# Mutating a minibinder against the copper chaperone PCu(A)C

The target is the copper chaperone PCu(A)C from Sphingomonadaceae.

Target sequence: MTSQNARRLSAVFLAGLGLMLSACGQDKVLYVDQAWVRLSANKDMPSAGYFTVHGGEEDVRLLSVISPTVLRIDMHESKEQNGVMTMDPVGGIDIPARAEVVFAPGGKHLMIWGINQAVKSQGKLPLTFIFSNGDRIIYDAVLRQPGASEGPAAPGHEHKGHANPSADGKN

Starting binder: MSEKELEKAVINYFFFLLEEAGDPDKAYELLKKGLYEINNEELIKEQLEKMGIEPTKENVKIFKKAFKKFMKKYEEKKAQ

Backbone model:
């Protein structure tokens, strides 16, 4: 049992300083969450899809969303144009580094055609999100009934339309 | 695409659009004003193009008929 540990500790100290500088920030990971689908009221209408994309350390584009159990998925954005609301097709969505890009009712959405009936009974729809950096992210979107205006509840969300509960007094 | 299929597509498109709107009643009133009351054919042609439908004279005519049916259906639902 020799004192080689003392020499390794000196080298580790210098390498540790470099590692400390390299780890000065936490890396952001590209991911998708809160995906849900509002099922259409009739089979001739598309269903609507929503989700949140969380950007990683680099700018990427969301190029497409696909699923093996549907006929077609298109990305659209609702806009007011020339005094009327329209739904504009989009070919891709920029996801800036560290940004949150939200697909929600009234904004960006998926139009989903031909969801398989067996998938509807399972309550979830597998979606594959395809990004410009080659990443493919799979997320099972929760199916909601026609007329739904909200997906899964977000942390800190309050339905009362008031300020935070502590503003109403002590709980 | 047949006239019946186009009418159905137009009606379903606008119901989908209203479901997407944050304020469906406001969105409906804007659509009614622009596409029916003002009857702006450039806006009608633009809507057809966004639906992936060629804005021919015949398709504009069918669109106008379908939009009237959409308005009637929407207003009947609200009256109930």

Every structure and binding effect described here is predicted by computation rather than measured.

## Design 1: Y13M + E46V

Binder Tyr13, on helix 1, lies against target Met87 and hydrogen-bonds to its backbone, while Glu46, on helix 3, hydrogen-bonds to target Asn82. Swapping them for methionine and valine gives a large predicted loss.

The model can no longer place the binder reliably. Neither new side chain can make the old hydrogen bond, which may matter, but their effects cannot be separated here.

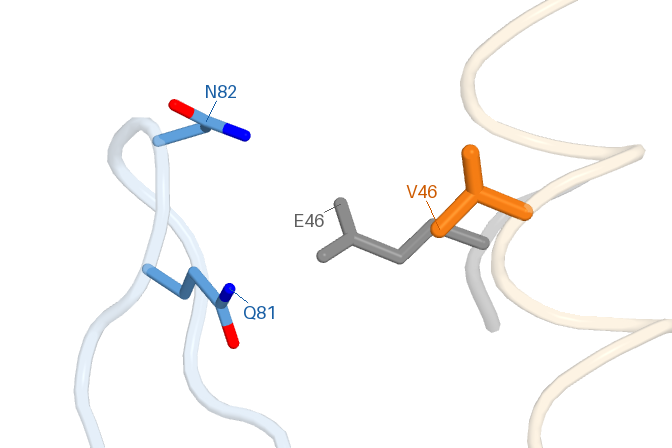
E46V laid onto the parent's pose, with the old side chain gray, the new one orange, and target Gln81 and Asn82 blue. Dashes in these pictures mark polar contacts in a single prediction; only those that persist from model to model count as bonds in the text.

## Design 2: E5K + E19G + A21V + Q47F

In the binder, Glu5 has no steady partner, Glu19 forms a salt bridge with target Arg38, Ala21 touches target Met85, and Gln47 hydrogen-bonds to that methionine's backbone. Predicted affinity decreases sharply with these four mutations.

No trustworthy complex emerges. Removing two polar links is a plausible cause, and glycine may also loosen helix 1.

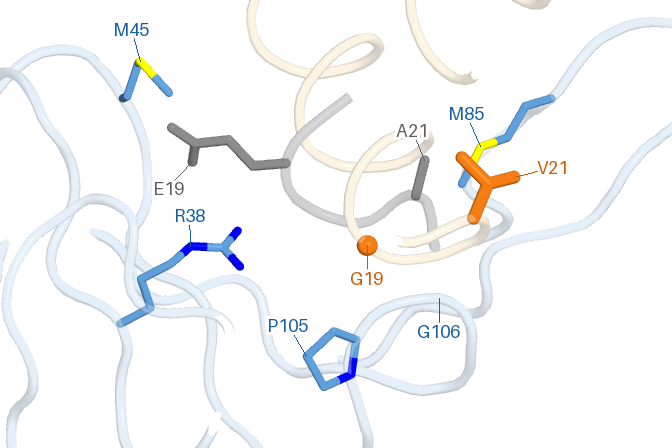
E19G and A21V laid onto the parent's pose, with target Arg38, Met45 and Met85.

## Design 3: E20Y + L30K

Binder Glu20 pairs with target Arg38, hydrogen-bonds to target Tyr50 and rests against that ring and His109. Its backbone also bonds to that of target Gly106. Binder Leu30, on helix 2, only grazes target Glu80, Gly83 and Val84. This design is less likely to bind, by the model.

Its placement is uncertain, but tyrosine lacks the charge that complements Arg38, a likely part of the cost.

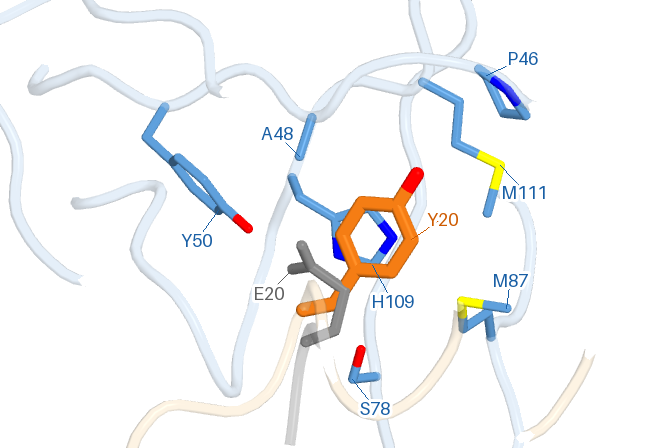
E20Y, with target residues including Tyr50, Met87 and His109.

## Design 4: Y13I + K50R

Isoleucine replaces binder Tyr13, the partner of target Met87. Arginine replaces binder Lys50, which hydrogen-bonds to target Gln81, lies along Thr86 and forms a salt bridge with Asp88. Predicted affinity is far lower.

The new contacts cannot be read reliably. Arginine keeps the positive charge whereas isoleucine gives up both ring and hydroxyl, so Y13I is the stronger suspect.

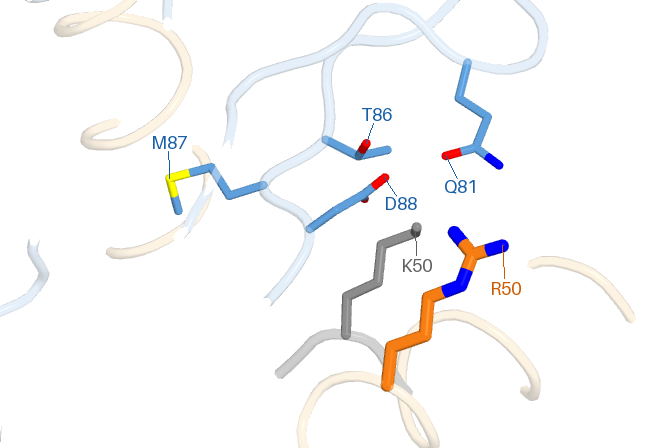
K50R laid onto the parent's pose, with target Gln81, Thr86, Met87 and Asp88.

## Design 5: N12Y + L30M

Binder Asn12 touches Met45 in a target loop, and binder Leu30 sits at the fringe of target Glu80, Gly83 and Val84. The result is a predicted gain, and this becomes the parent sequence.

Tyr12 spreads across target Asn42, Asp44 and Met45, while Met30 settles against target Glu80 and Gly83. A broad ring and a longer, flexible chain probably cover surface that the old residues could hardly reach, though either might supply most of the benefit.

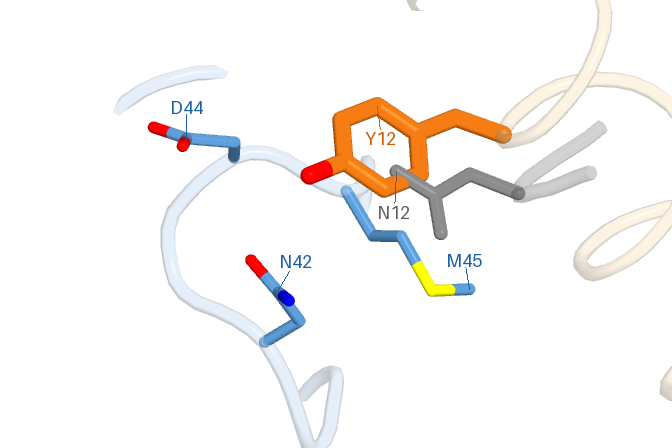
N12Y beside target Asn42, Asp44 and Met45.

## Design 6: E20L

Leucine takes the place of binder Glu20, which engages target Arg38, Tyr50, Gly106 and His109. This mutation alone causes a large predicted loss.

The model finds no convincing arrangement for the pair. Leucine is similar in size to glutamate but offers neither a salt bridge nor a side-chain hydrogen bond, suggesting that this site needs the carboxylate's chemistry.

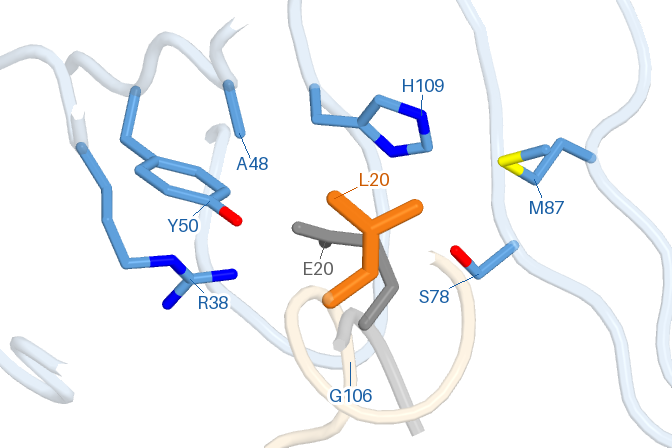
E20L, with target residues including Arg38, Tyr50 and His109.

## Design 7: F15W + E19D

On binder helix 1, Phe15 contacts target Met45 and Glu19 pairs with target Arg38. Predicted affinity is essentially unchanged, so the parent sequence stays.

Trp15 instead meets target Asn164 and Pro165, and Asp19 reaches Arg38 through a backbone hydrogen bond. Binder Glu20 loses its salt bridge and its packing against target Tyr50 but picks up target Pro105 and Gly107, while binder Met30 adds target Met85. These exchanges appear to cancel.

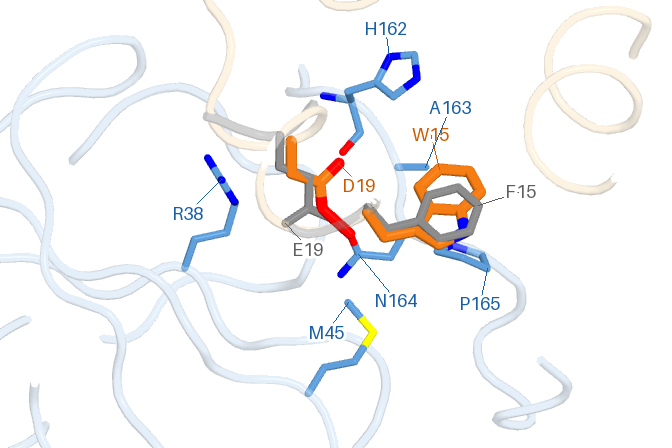
E19D and F15W, with the parent laid onto the new pose, near target Arg38, Met45, Asn164 and Pro165.

## Design 8: Y13W + L17Y

Binder Tyr13 and Leu17 sit one helical turn apart, the first on target Met87 and the second along target Met85, Thr86 and Met87. With both enlarged, the design is much less likely to bind, by the model.

Its docking is unresolved. The bigger rings may crowd this target strand, and tryptophan is unlikely to reproduce tyrosine's hydrogen-bond geometry.

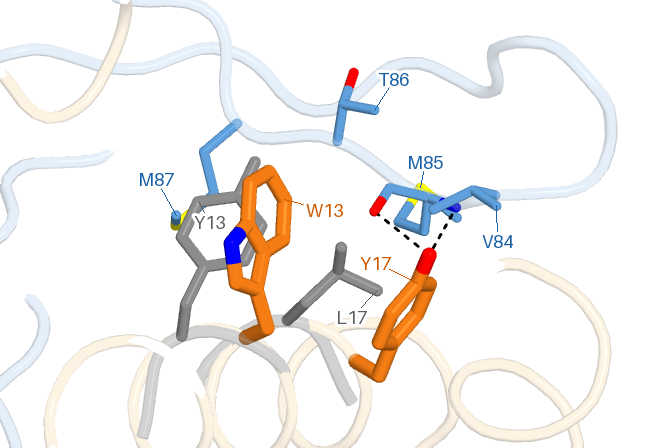
L17Y and Y13W beside target Val84 through Met87.

## Design 9: Y12N + L17I + M30R + L43I

Binder Tyr12 covers the target loop around Asp44, and Leu17 lines target Met85 through Met87. Binder Met30 meets target Glu80 and Gly83, and Leu43 meets target Asn82 and Val84. Predicted affinity decreases.

Asn12 hydrogen-bonds to target Asn42, Arg30 pairs with Glu80, and binder Leu35 reaches Val84. However, the mutated positions give up packing on target Asp44, Gly83, Val84 and Thr86, and binder Gln47 loses its bond to Met85. The new polar contacts seemingly fail to repay a looser fit.

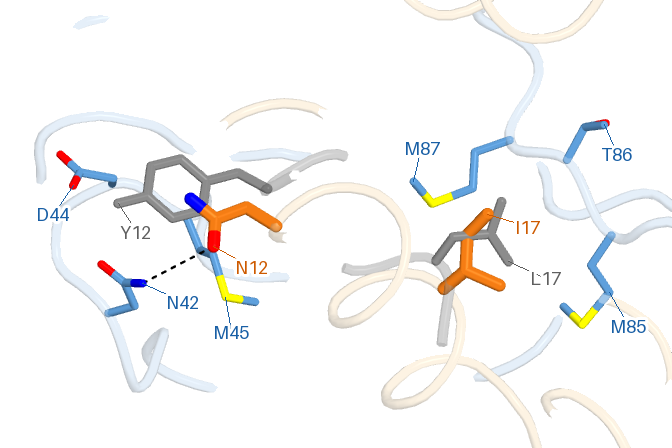
Y12N and L17I, with target Asn42, Asp44, Met45 and Met85 through Met87.

## Design 10: F16Y + E20I + Q47T + K50Y

Binder Phe16 nestles among target Pro46, Ala48, Met87, His109 and Met111. Binder Glu20, Gln47 and Lys50 make polar links to target Arg38, Met85 and Asp88, respectively. Changing all four brings a large predicted loss.

No dependable structure results. Isoleucine at position 20 probably shares leucine's drawback, so this says little about whether position 16 could accept a hydroxyl.

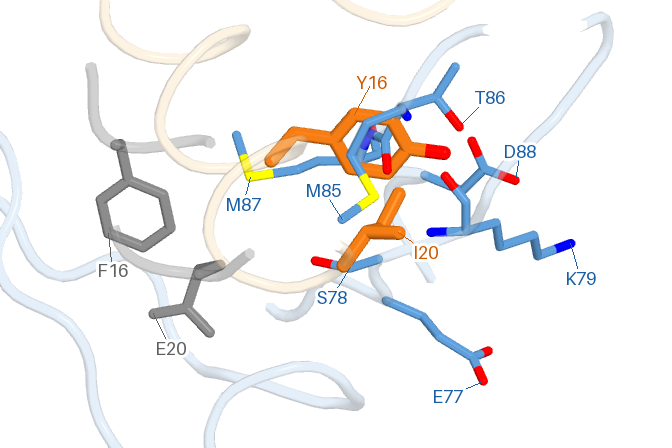
F16Y and E20I laid onto the parent's pose, with target residues including Ser78, Met85 and Met87.

## Design 11: Y12Q + A21K

Binder Tyr12 lies over target Asn42, Asp44 and Met45, while Ala21, in the loop after helix 1, just brushes target Met85. Predicted affinity is much lower for this pair.

The binding geometry is left in doubt. Glutamine sacrifices the ring's coverage, but the starting binder docks without a ring there, so a long, charged lysine at position 21 may be the bigger problem.

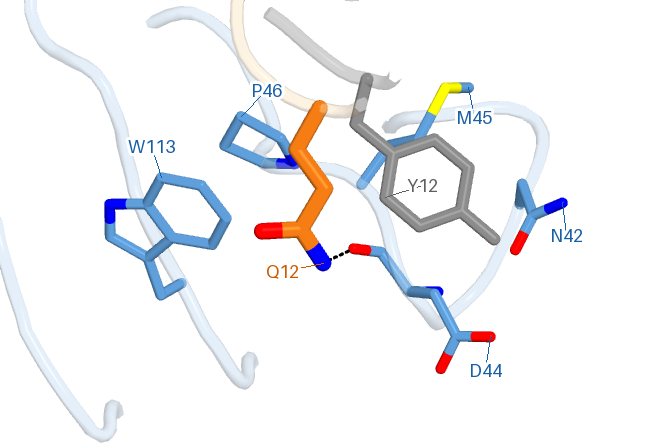
Y12Q, with target residues including Asn42, Asp44 and Met45.

## Design 12: A21Y

Here binder Ala21, in light contact with target Met85, is the only residue changed. Predicted affinity decreases steeply.

There are no reliable contacts to explain why. Since designs with valine and lysine here also fare poorly, the loop may have room only for a small side chain.

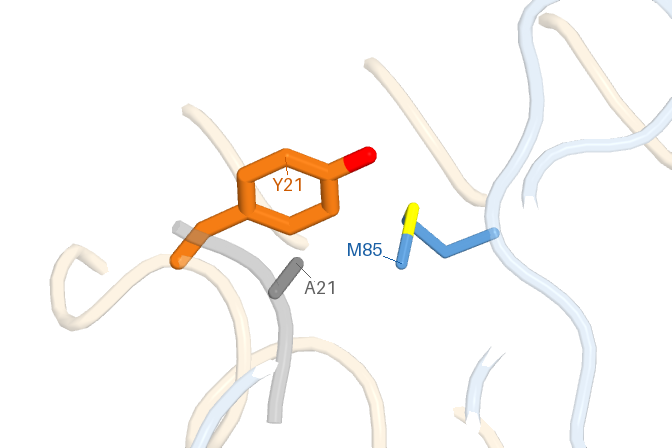
A21Y beside target Met85.

## Design 13: K8N + Y13Q + E20M + G34Y

Binder Lys8 and Gly34 have marginal contact with target Asp44 and Val84, respectively. Binder Tyr13 bonds to target Met87, and Glu20 to target Arg38 and Tyr50. By the model, the mutant is far less likely to bind.

It has no well-defined position on the target. Losing Glu20 could be enough, and losing Tyr13 may add to it, leaving the other two mutations hard to judge.

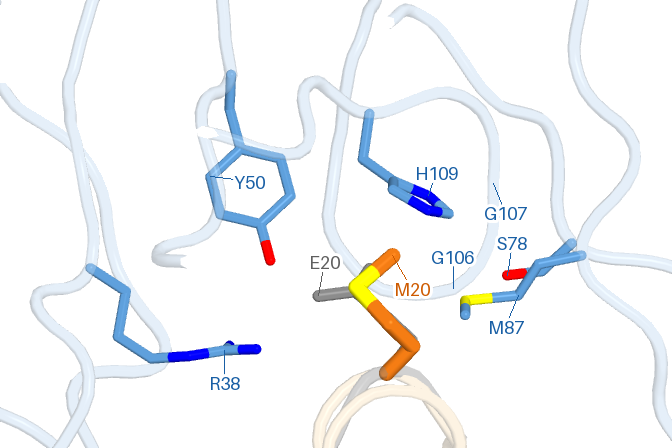
E20M laid onto the parent's pose, with target residues including Arg38, Tyr50 and His109.

## Design 14: E46L

In the current parent sequence, Glu46 only skims target Gln81 and Asn82. Predicted affinity is higher with leucine, and the mutation is carried forward.

Leu46 makes only glancing contact with Gln81, and binder Leu17 loses its packing on target Thr86, so the contacts do not explain the gain. Leucine may favor helix 3 or remove a charge that had little to do.

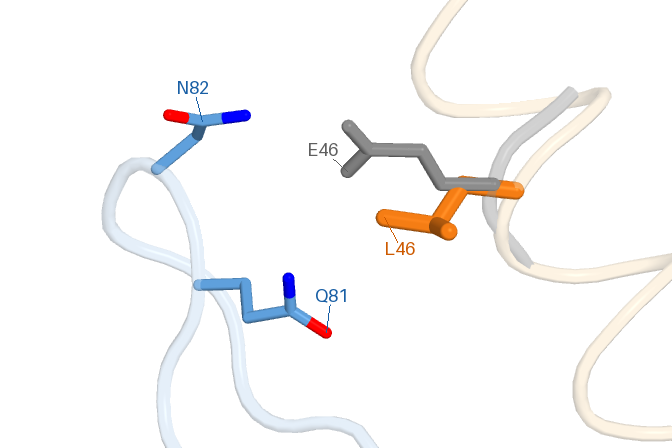
E46L beside target Gln81 and Asn82.

## Design 15: F14Q + F15L + L31Q + I53V

Binder Phe14 and Ile53 make no consistent target contact. Binder Phe15 now only grazes target Met45, as Leu31 does target Val84 and Met85. Predicted affinity increases, and all four mutations join the parent sequence.

Gln31 rests on Met85 and hydrogen-bonds to its backbone, Leu15 fits against Met45, and Gln14 and Val53 still lack steady partners. Binder Met30 gains Val84 and Met85, and binder Leu35 gains Val84, while Ala21 lets go of Met85. Satisfying an exposed backbone group with glutamine's amide is an attractive explanation, although no variant isolates it.

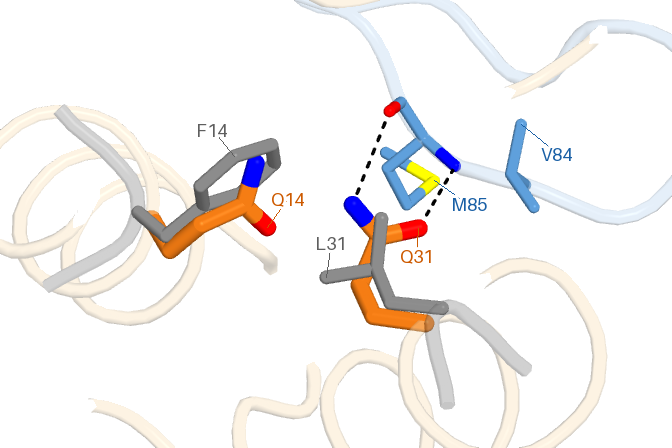
L31Q and F14Q, with target Val84 and Met85.

## Design 16: Y12R + L17E + E19V + E20D

Binder Tyr12 covers the target loop and now hydrogen-bonds to its Asn42. Binder Leu17 lines target Met85 through Met87, and Glu19 and Glu20 both pair with target Arg38. The outcome is a large predicted loss.

The model cannot settle on a complex. Glu17 would put a charge against two methionines, Val19 cannot form a salt bridge, and Asp20 may be too short for its partners. Any of these, or the missing ring at position 12, could contribute.

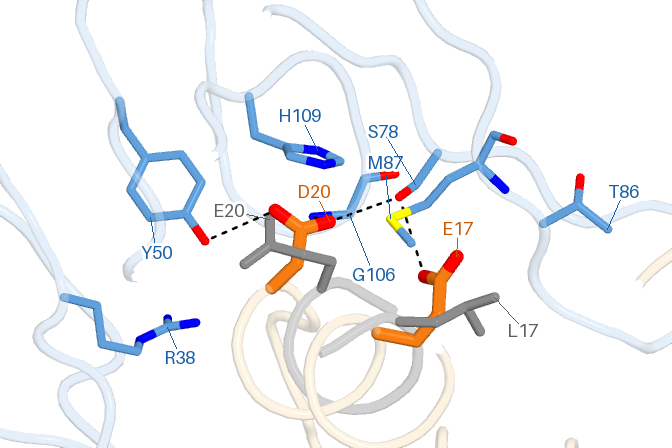
E20D and L17E, with target residues including Arg38, Tyr50, Thr86 and Met87.

## What this target wants from a binder

Design 15 is the best overall, with far higher predicted affinity than the start and a confidently modelled interface. It carries N12Y + F14Q + F15L + L30M + L31Q + E46L + I53V.

Final sequence: MSEKELEKAVIYYQLFLLEEAGDPDKAYEMQKKGLYEINNEELIKLQLEKMGVEPTKENVKIFKKAFKKFMKKYEEKKAQ

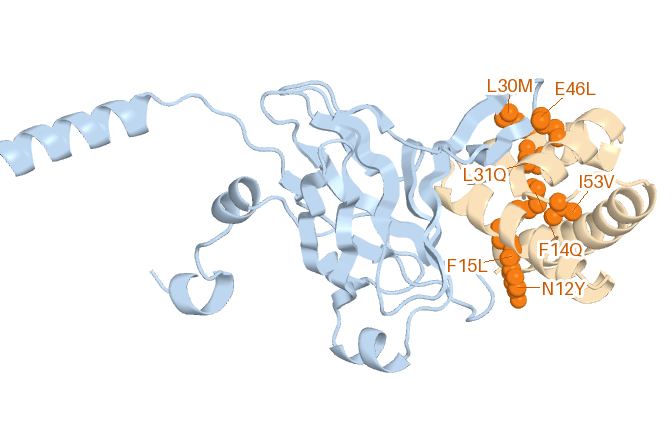
The final complex, with the target pale blue, the binder pale orange and the side chains that differ from the start as orange spheres.

The predictions favor keeping the center of binder helix 1: Phe16 in the largely nonpolar patch around target Ala48 and Met111, Leu17 along target Met85 through Met87, and acidic residues at 19 and 20 facing target Arg38. Glu20, which also bonds to target Tyr50, has the most direct support, from a single mutation.

They also favor side chains that hydrogen-bond to the target's strand backbone, with binder Tyr13 reaching Met87, and Gln31 and Gln47 reaching Met85. Around these, the binder's nonpolar Met30, Leu35, Leu43 and Leu46 cover parts of the target from Glu80 to Thr86, while its Tyr12 and Leu15 cover the target's Met45 loop. Binder Lys8 and Lys50 complement target Asp44 and Asp88.

The predictions disfavor a nonpolar residue at binder position 20 and bulk at 21. Replacing Tyr13 or Leu17 also accompanies a predicted loss every time, though always alongside other mutations. The predicted gains come from refining the periphery while leaving those central residues in place.